The target is the transcription termination/antitermination protein NusG from Bacillota, possibly just one domain of it: MWAANNVGSWHALFVATGHEERIKRALDKHFDDQLKFIIPKRELKERKAGKWHLVKRYLFPGYILLKGKVTVETYYRLKQIPVLARLLKNEDGPLEIEKNEIEVIKKLIGNEDGHIGISTAYKINDRVKIISGPLAGLEGYIQSVDKKHGRAKVSLRFLGEPRTVQLGIDIVDKVNVF

The starting binder is an antibody Fv: VH: EVQLVESGGGLVQPGGSLRLSCAASGFIAELFMLHWVRQAPGKGLEWVGWIYLDNGDTDYADSVKGRFTISADTSKNTAYLQMNSLRAEDTAVYYCARALLYFDYWGQGTLVTVSS VL: DIQMTQSPSSLSASVGDRVTITCRASQDIGKYLAWYQQKPGKAPKLLIYSASKLESGVPSRFSGSGSGTDFTLTISSLQPEDFATYYCQQDLRKKKTFGQGTKVEIK

This is the structural model for those sequences.
């Protein structure tokens, strides 16, 4: 029984890829205010037709994160949604996110809309120092940085599996700050 | 916009059969169930059964189980209620209704009269 | 199956009256209860979902309360257009069940 005594307050809900936003809107309307549904996204700069554009990409495609108390009633109501009823058939309810996994994810997301902003950093030799942004304090999770494309490869774990994700980063020169 | 249109009602003798249709439009089948709900003249609402339009899974009220069959044509977003071995107590207006969780849209209903 | 019991089965009231309708579930359904209004010859119309939340376009004189097994629909000041039959319905489970209805009539 996965209900009332969940250790963490965060779960992952698998939904059909391409339907995340529509399912989230339905969930937001039909579940009480004590449950929050978040589609985590990473902000990136991408070059298109010679111009730089700010875009948002899913952090975990096909997943909606669930913050709040998940009860037996929550489970029964989720199972009424057809796509969720099929997916949850092989797993009992939303998947609890391990505490050590969610603590990293929470630091990246912050408290607002689940968007992981672009971090600002400078690079000295082969080391990266975060000046500001979601990667502050998480430098040890950075595997590598691509300055040309503004990407940091970040090691995460999600639902017990290792994940490498690319997050937005602006590398600035360590200039005459003073 | 959401639309639900029932059809196929009429007069039928006890022991007979009838097939109702519910044509649905304006919503995505993956998010919703369709339900049949009936109302005998002067009586309350009685749930009959549900179907998932996207895969055809169903369930039924005990009062109709074994006699009624719900099916769907997913290419037409249409559900069907096949009613067999009809009895006088099956006389009712039959509504189809959409639910994510509760019934936010209802059709106008189609009358089925079971009488000799 | 979850049985829903409504009371009263009917009542008479005047315009301006406060009307209260109750609904009891045979087991704990949390707050997963809907209320519907039905006028003669028409399909039911959703009024309240999740026990207490008003559907868009529903007048604020309608309110719902309760959780668990006992639920209440209140009309704070009855209007002429409110004379109808009202049904509660549990939406916790896929197998939906309704109360038997409460007819509100003009006195």
């Amino acid at each position: 029984m996965w209900a009332a005594n969940n250790v963490g307050s965060w779960h992952a809900l698998f939904v059909a890829t391409g339907h995340e936003e529509r399912i989230k809107r339905a969930l937001d309307k039909h579940f009480d205010d004590q449950l929050k549904f978040i589609i985590p996204k990473r902000e990136l700069k991408e070059r298109k037709a010679g111009k730089w554009h700010l875009v948002k990409r899913y952090l975990f495609p096909g997943y909606i994160l669930l913050k709040g108390k998940v009860t037996v009633e929550t489970y029964y109501r989720l199972k009424q949604i057809p796509v969720l009823a099929r997916l949850l058939k092989n797993e009992d309810g939303p998947l609890e996110i391990e505490k050590n996994e969610i603590e990293v994810i929470k630091k990246l997301i912050g408290n607002e809309d689940g968007h992981i902003g672009i971090s600002t950093a400078y690079k000295i030799n082969d080391r990266v120092k975060i000046i500001s942004g979601p990667l502050a304090g998480l430098e040890g999770y950075i595997q590598s940085v691509d300055k040309k494309h503004g990407r940091a490869k970040v090691s995460l774990r999600f639902l017990g599996e290792p994940r490498t994700v690319q997050l937005g980063i602006d590398i600035v020169d360590k200039v005459n700050v003073f | 916009e959401v639309q639900l249109v029932e059809s196929g009602g009429g007069l039928v003798q006890p022991g007979g059969s009838l097939r109702l249709s519910c044509a649905a439009s304006g919503f995505i089948a993956e998010l919703f169930m369709l339900h049949w709900v009936r109302q005998a003249p002067g009586k309350g609402l009685e749930w009959v059964g549900w179907i998932y339009l996207d895969n055809g899974d169903t369930d039924y009220a005990d009062s109709v189980k074994g006699r009624f069959t719900i099916s769907a044509d997913t290419s037409k977003n249409t559900a069907y209620l096949q009613m067999n071995s009809l009895r006088a107590e099956d006389t009712a207006v039959y509504y189809c209704a959409r639910a994510l969780l509760y019934f936010d849209y209802w059709g106008q209903g189609t009358l089925v009269t079971v009488s000799s | 199956d979850i049985q829903m019991t409504q009371s009263p089965s009917s009542l008479s009231a005047s315009v301006g009256d406060r009307v209260t309708i109750t609904c009891r579930a045979s087991q704990d359904i949390g707050k997963y209860l809907a209320w519907y209004q039905q006028k003669p010859g028409k399909a039911p119309k959703l009024l309240i979902y999740s026990a207490s939340k008003l559907e868009s376009g529903v007048p604020s004189r309608f309110s719902g309360s309760g959780s668990g097994t006992d639920f209440t629909l209140t009309i704070s000041s009855l209007q002429p257009e409110d004379f109808a039959t009202y049904y509660c319905q549990q939406d916790l489970r896929k197998k939906k069940t309704f109360g038997q209805g409460t007819k509100v009539e003009i006195k």

The site is mostly helical. One stretch presents R22, K29 and H30, followed by the loop residues F31 and D32. Another presents E73, R77, K79 and Q80, then the nonpolar I81, P82 and V83, and finally A85 and R86.

Binder residues are always marked heavy or light, and unmarked residues belong to the target. Numbering runs sequentially along each chain and follows no antibody scheme. Every structure and effect on binding here is a computed estimate, plausible but never measured. Each trial is compared with the reference, the best design up to that point.

What happens with heavy E30D, which shortens a CDR-H1 acid whose backbone hydrogen-bonds to the backbone of V83? The change is predicted to improve binding and enters the reference. The aspartate keeps that bond and also rests against V83, so the shorter side chain may fit more snugly. Elsewhere, heavy M33 meets P82, and light E55 forms a salt bridge with K29.

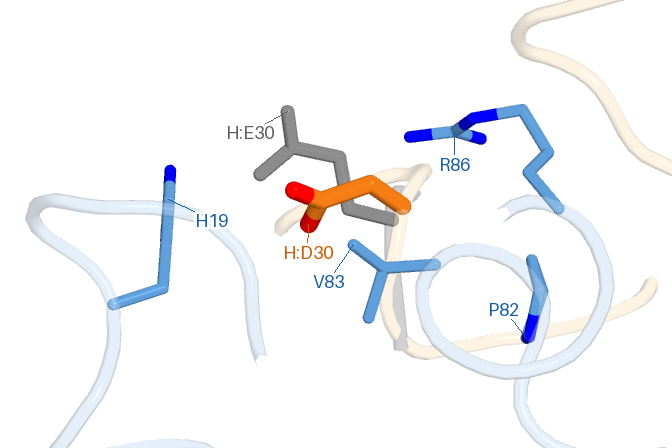
Heavy E30D is shown with the old side chain in gray, the new one in orange, and target residues H19, P82, V83 and R86 in blue. Only one of the repeated predictions is pictured each time, with dashes for its possible hydrogen bonds; some don't hold up in repeat predictions, and the text doesn't count them.

How does heavy F32Y/L100I/L101H fare? Heavy F32 in CDR-H1 only grazes P82, while in CDR-H3 heavy L100 lies against A26, H30 and I81, and heavy L101 against H30, R77 and Q80. The variant outperforms the reference in silico, and all three changes are kept.

Heavy H101 retains the leucine's neighbors, adds F31, and hydrogen-bonds to H30 and to both the side chain and backbone of R77. Heavy I100 gives up A26, heavy Y32 stays marginal, and light D91 loses a backbone hydrogen bond to Q80. A ring that both packs and bonds probably suits these polar surroundings, although the trial cannot separate the histidine from its companions.

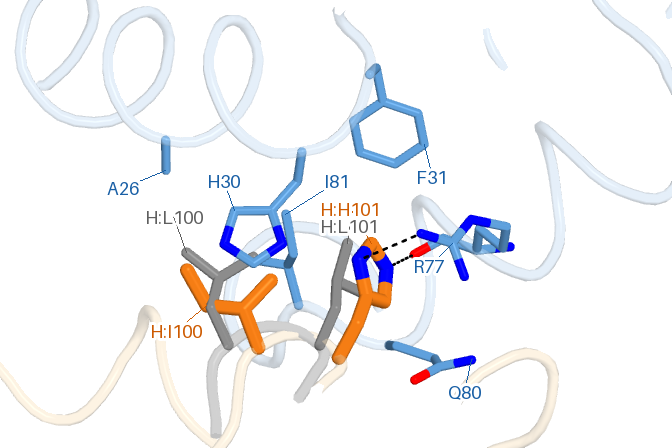
Heavy L100I/L101H is shown among A26, H30, F31, R77, Q80 and I81.

Heavy I28 in CDR-H1 leans on R22, so what does heavy I28P do? Predicted binding is essentially unchanged, and the reference keeps its isoleucine. Proline scarcely reaches R22, which suggests that nonpolar contact with this arginine is worth little.

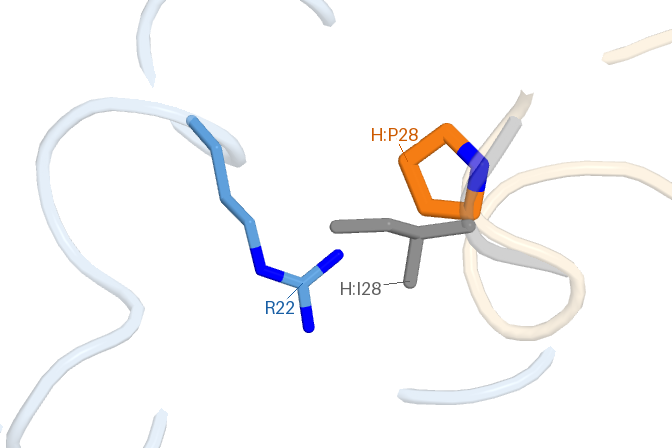
Heavy I28P is shown beside R22.

What about heavy D30N/Y102F with light Y32D? In the current reference, heavy D30 has a salt bridge to R22 as well as its V83 contacts, heavy Y102 in CDR-H3 touches H30, and light Y32 in CDR-L1 lies against R77. Predicted binding is sharply reduced, and the changes are dropped. The binder cannot be placed reliably, so there are no new contacts to read. Losing the charge beside R22 or the ring beside R77 could each contribute.

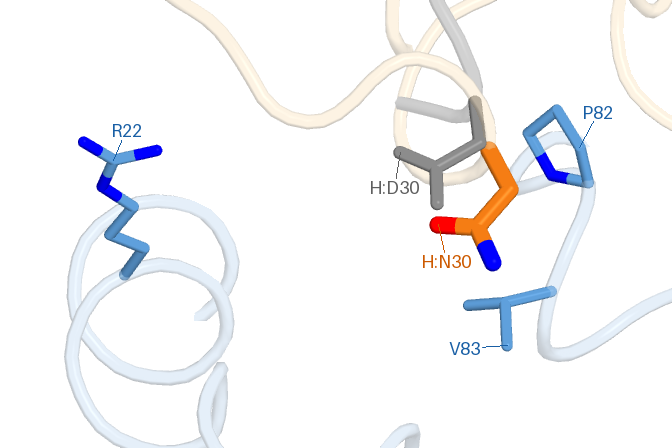
Heavy D30N is shown with R22, P82 and V83.

What follows when three tyrosines are replaced, in heavy Y32N/Y52S with light Y32E? Heavy Y32 skims P82 and light Y32 contacts R77, while heavy Y52 in CDR-H2 covers P82 and A85 and hydrogen-bonds to the K79 backbone. This variant underperforms badly in silico, has no dependable bound structure, and is discarded. Smaller polar groups probably cannot replace so much aromatic surface, though no single change can be blamed.

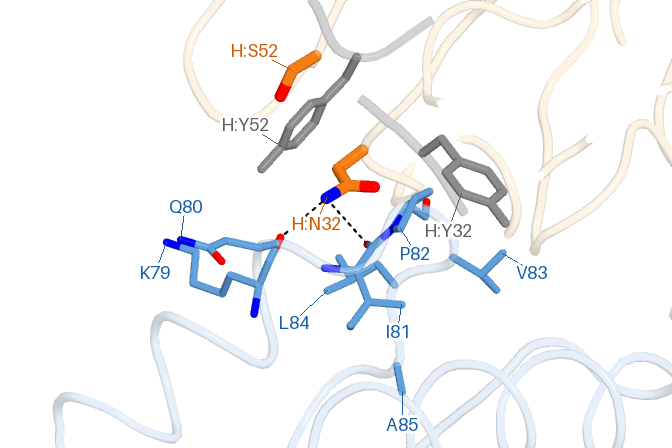
Heavy Y32N/Y52S is shown along the target stretch from K79 to A85.

What if heavy D30E/I100L restores two starting residues, replacing the aspartate at R22 and V83 and the isoleucine at H30 and I81? The pair is predicted to impair binding severely and is not kept. The complex becomes too uncertain to interpret, and the known contacts do not explain so large a fall. Both residues are accommodated in the starting design, so their effect seems to depend on the sequence around them.

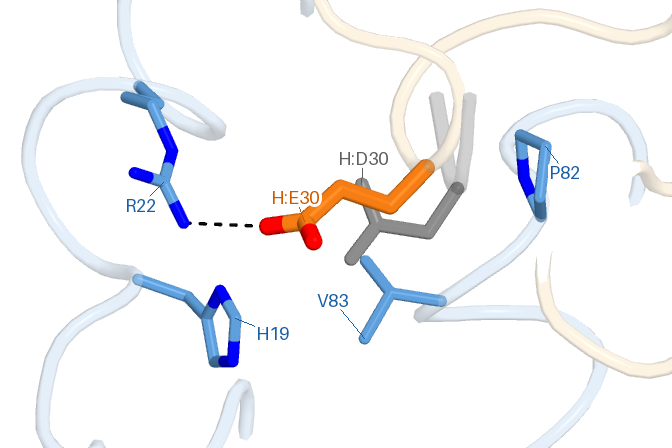
Heavy D30E is shown near H19, R22, P82 and V83.

How does the site respond to heavy I28M/L31S/I100F? Heavy I28 touches R22, heavy I100 sits against H30 and I81, and heavy L31 in CDR-H1 brushes R22, I23, I81, P82 and V83. Predicted binding is greatly reduced, with no trustworthy placement of the binder, and the reference stands. Phenylalanine may crowd its neighbors, or serine may leave a nonpolar patch uncovered.

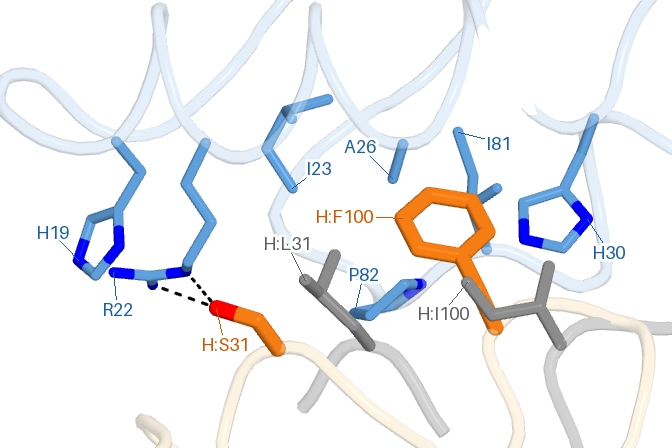
Heavy L31S/I100F is shown with target residues including I23, A26, H30, I81 and P82.

Light L92 in CDR-L3 contacts E73 and uses its backbone to hydrogen-bond to Q80, so what comes of light L92V? It underperforms by a wide margin in silico and is set aside. No clear binding arrangement emerges to show why. One possibility is that valine, which branches right beside the backbone, disturbs the loop shape that serves Q80.

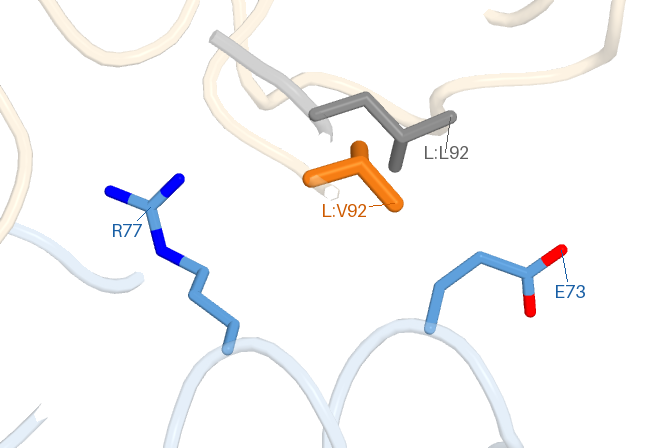
Light L92V is shown with E73 and R77.

In the same loop, light K96 hydrogen-bonds to Q80. What is the effect of light K96L? It is predicted to impair binding strongly, so the lysine stays. The binder's position is left unresolved, but leucine's side chain cannot donate a hydrogen bond, and Q80 plausibly needs a polar partner here.

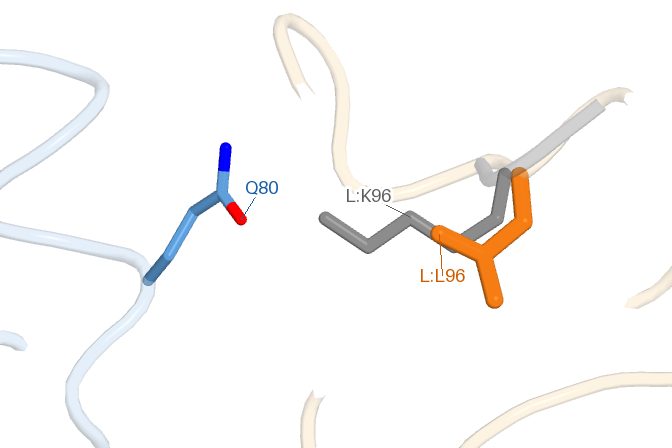
Light K96L is shown beside Q80, with the variant laid onto the earlier design's pose.

What does heavy Y52K bring, with lysine replacing the ring that spans P82 and A85 and bonds to the K79 backbone? Predicted binding is much reduced, no reliable complex is found, and the change is rejected. This time the position is tested alone. A flexible cation is probably a poor substitute for a flat ring against proline, especially near the positive K79 and R86.

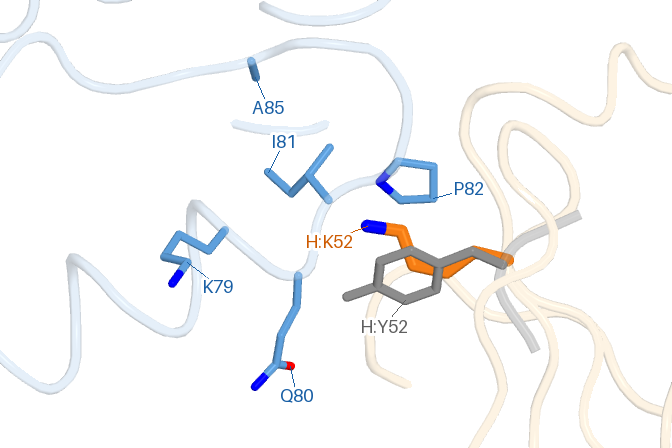
Heavy Y52K is shown with K79, Q80, I81, P82 and A85.

What happens when light Y32W enlarges the ring that rests on R77? Predicted binding is about the same, and tyrosine remains in the reference. Tryptophan keeps R77, reaches Q34 and E73, and hydrogen-bonds to E73, while light D91 regains its backbone bond to Q80. The contacts do not explain the lack of gain, a reminder that a busier interface need not be a better one.

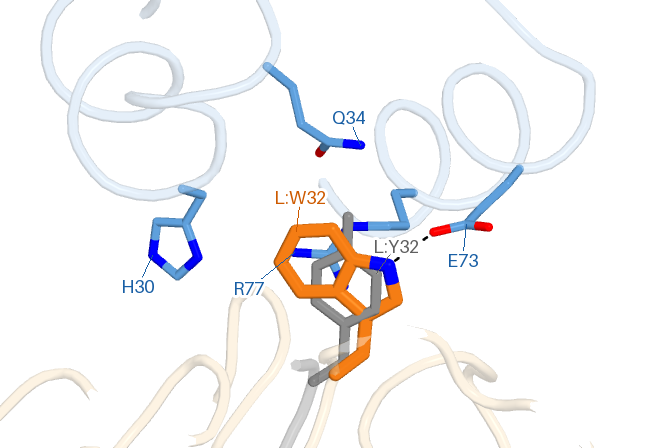
Light Y32W is shown among H30, Q34, E73 and R77.

How does heavy I28D fare, putting an acid where isoleucine lies against R22? Predicted binding is improved, and this design becomes the reference. Heavy D28 forms a salt bridge with R22. Since proline makes little difference here, the gain probably comes from pairing with the arginine's charge.

There are more distant shifts too. K29 gains a salt bridge with heavy D104 but comes close to the like charge of heavy R98, and heavy H101 moves its hydrogen bond from the side chain of H30 to the backbone.

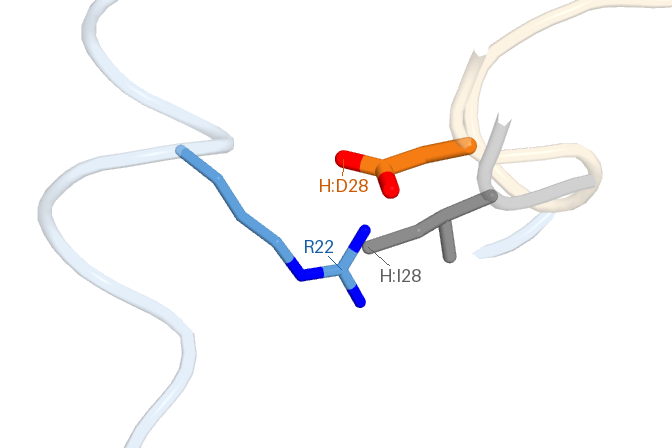
Heavy I28D is shown next to R22.

What about heavy I100L with light K31R? Heavy I100 contacts H30 and I81, and light K31 in CDR-L1 both rests against the target's D32 and forms a salt bridge with it. The pair underperforms in silico and is not adopted. Leucine touches the same residues, while arginine keeps the salt bridge without the close packing. Hydrogen bonds around H30 rearrange, with heavy H101 returning to its side chain and heavy Y102 losing a bond to it. Either change could be responsible, though all the trials involving heavy position 100 are consistent with a preference for isoleucine.

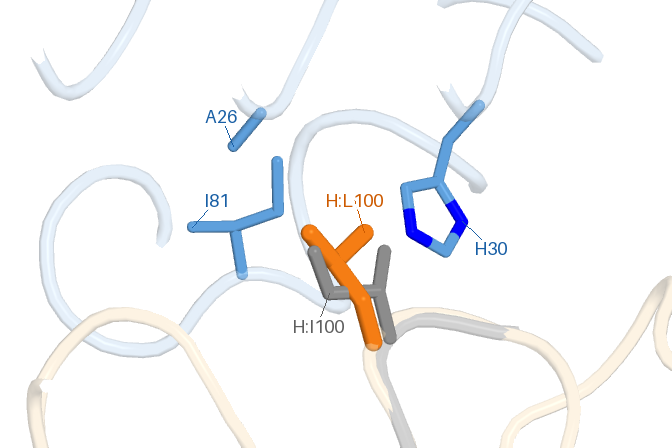
Heavy I100L is shown with A26, H30 and I81.

Heavy M33 in CDR-H1 presses on Q80 and P82, and light K94 in CDR-L3 also meets Q80. What results from heavy M33S with light K94L? The combination is predicted to improve binding, and both changes are carried forward. Serine hardly reaches Q80 or P82, while leucine maintains contact with Q80. Heavy I100 gains a backbone hydrogen bond to H30, and heavy R98 is no longer close to K29. Less bulk may let the loops settle, or shedding a positive charge may suit this basic surface, but neither idea is tested alone.

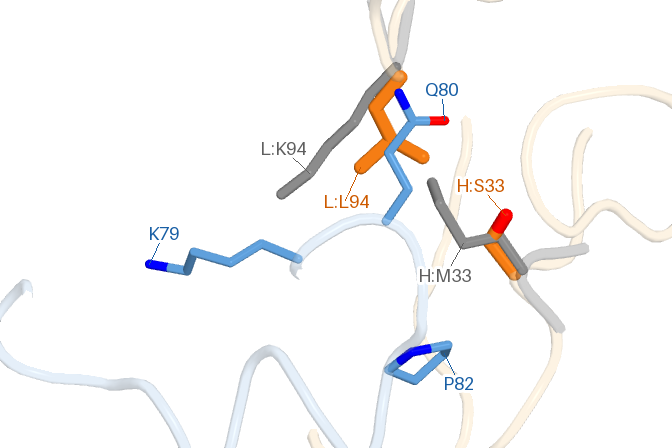
Heavy M33S and light K94L are shown around K79, Q80 and P82.

What is the effect of heavy D54V/H101F with light D91E? Heavy D54 in CDR-H2 pairs with R86, and heavy H101 hydrogen-bonds to H30 and R77 while also touching F31 and Q80. Light D91 in CDR-L3 has a salt bridge to R77 and backbone bonds to R77 and Q80. Predicted binding is reduced, so the reference holds.

Heavy F101 fills the histidine's place without its hydrogen bonds, heavy V54 trades the salt bridge for contact with P82, and light E91 almost loses touch with R77 and Q80. Heavy L31 now meets I23, but heavy I100 loses its backbone bond to H30. The added nonpolar contact apparently fails to repay the polar losses.

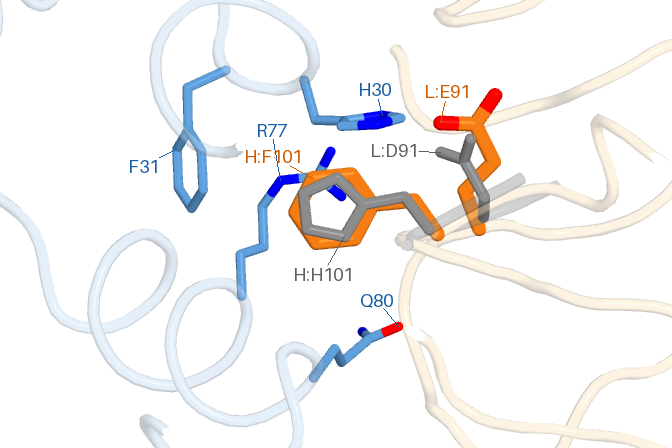
Heavy H101F and light D91E are shown with H30, F31, R77 and Q80.

How does heavy L31Q/Y102W with light L92F turn out? Heavy L31 lies loosely over I23 and its neighbors, heavy Y102 touches and hydrogen-bonds to H30, and the light L92 backbone bonds to Q80. The variant falls far short of the reference in silico and is discarded, with no credible complex to inspect. The larger rings may not fit, or glutamine may be too polar for its surroundings.

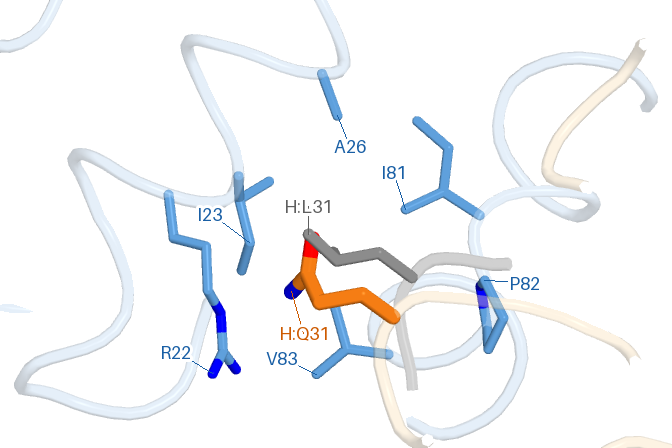
Heavy L31Q is shown among R22, I23, A26, I81, P82 and V83.

What does light K96R do, exchanging the lysine that hydrogen-bonds to Q80 for another positive residue? It is predicted to impair binding, though less than leucine does here, and lysine is retained. Arginine still bonds to Q80, but heavy I100 loses its backbone bond to H30. A hydrogen-bond donor seems to matter at this position, and arginine's broader tip may nudge the interface out of register.

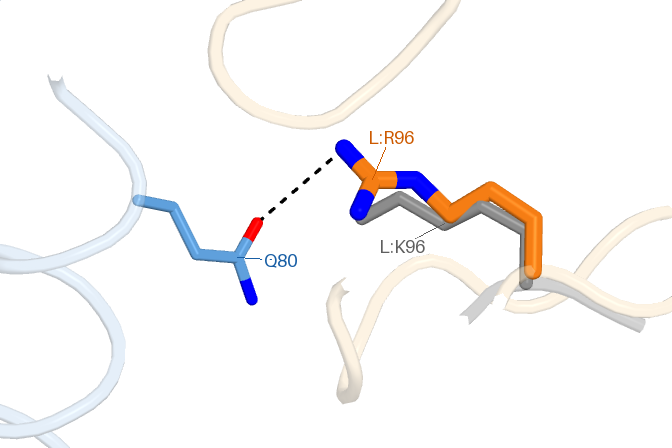
Light K96R is shown beside Q80.

The best design overall carries heavy I28D/E30D/F32Y/M33S/L100I/L101H and light K94L. It far outperforms the start in silico, and its interface is predicted with confidence: VH: EVQLVESGGGLVQPGGSLRLSCAASGFDADLYSLHWVRQAPGKGLEWVGWIYLDNGDTDYADSVKGRFTISADTSKNTAYLQMNSLRAEDTAVYYCARAIHYFDYWGQGTLVTVSS VL: DIQMTQSPSSLSASVGDRVTITCRASQDIGKYLAWYQQKPGKAPKLLIYSASKLESGVPSRFSGSGSGTDFTLTISSLQPEDFATYYCQQDLRLKKTFGQGTKVEIK

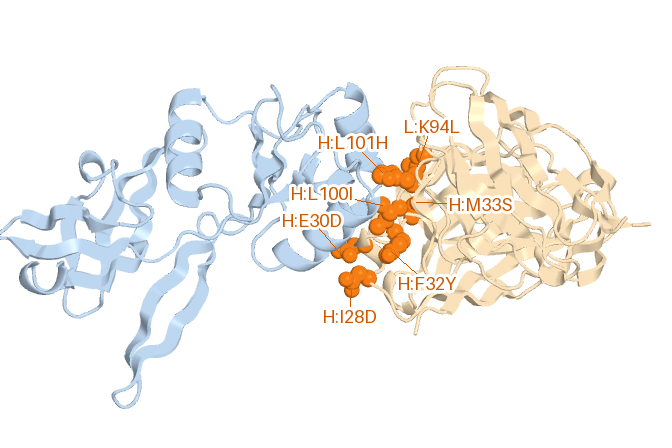
The final complex is shown with the target in pale blue, the binder in pale orange, and side chains that differ from the start as orange spheres.

The predictions favor a binder that surrounds H30, R77 and Q80 with closely fitted hydrogen-bond partners. Histidine at heavy 101 links H30 and R77, flanked by isoleucine at heavy 100 and tyrosine at heavy 102. R77 also takes an aspartate at light 91 and an aromatic ring, tyrosine or tryptophan, at light 32. Q80 is best served by lysine at light 96 and the backbone of leucine at light 92, while leucine at light 94 and a small serine at heavy 33 are favored as a pair.

Around this center, the predictions favor tyrosine at heavy 52 over P82 and A85, together with complementary charges. Aspartates at heavy 28 and 30 face R22, heavy D54 faces R86, and light K31 and light R93 meet the target's D32 and E73.

The clearest things to avoid, each tested alone, are lysine at heavy 52, valine at light 92, and leucine or arginine at light 96. Combinations that strip away tyrosines, remove the polar bonds to R77 or put larger rings at heavy 100 or 102 are also disfavored. Even swaps between similar residues shift predicted binding here, so side-chain length and branching deserve as much care as charge.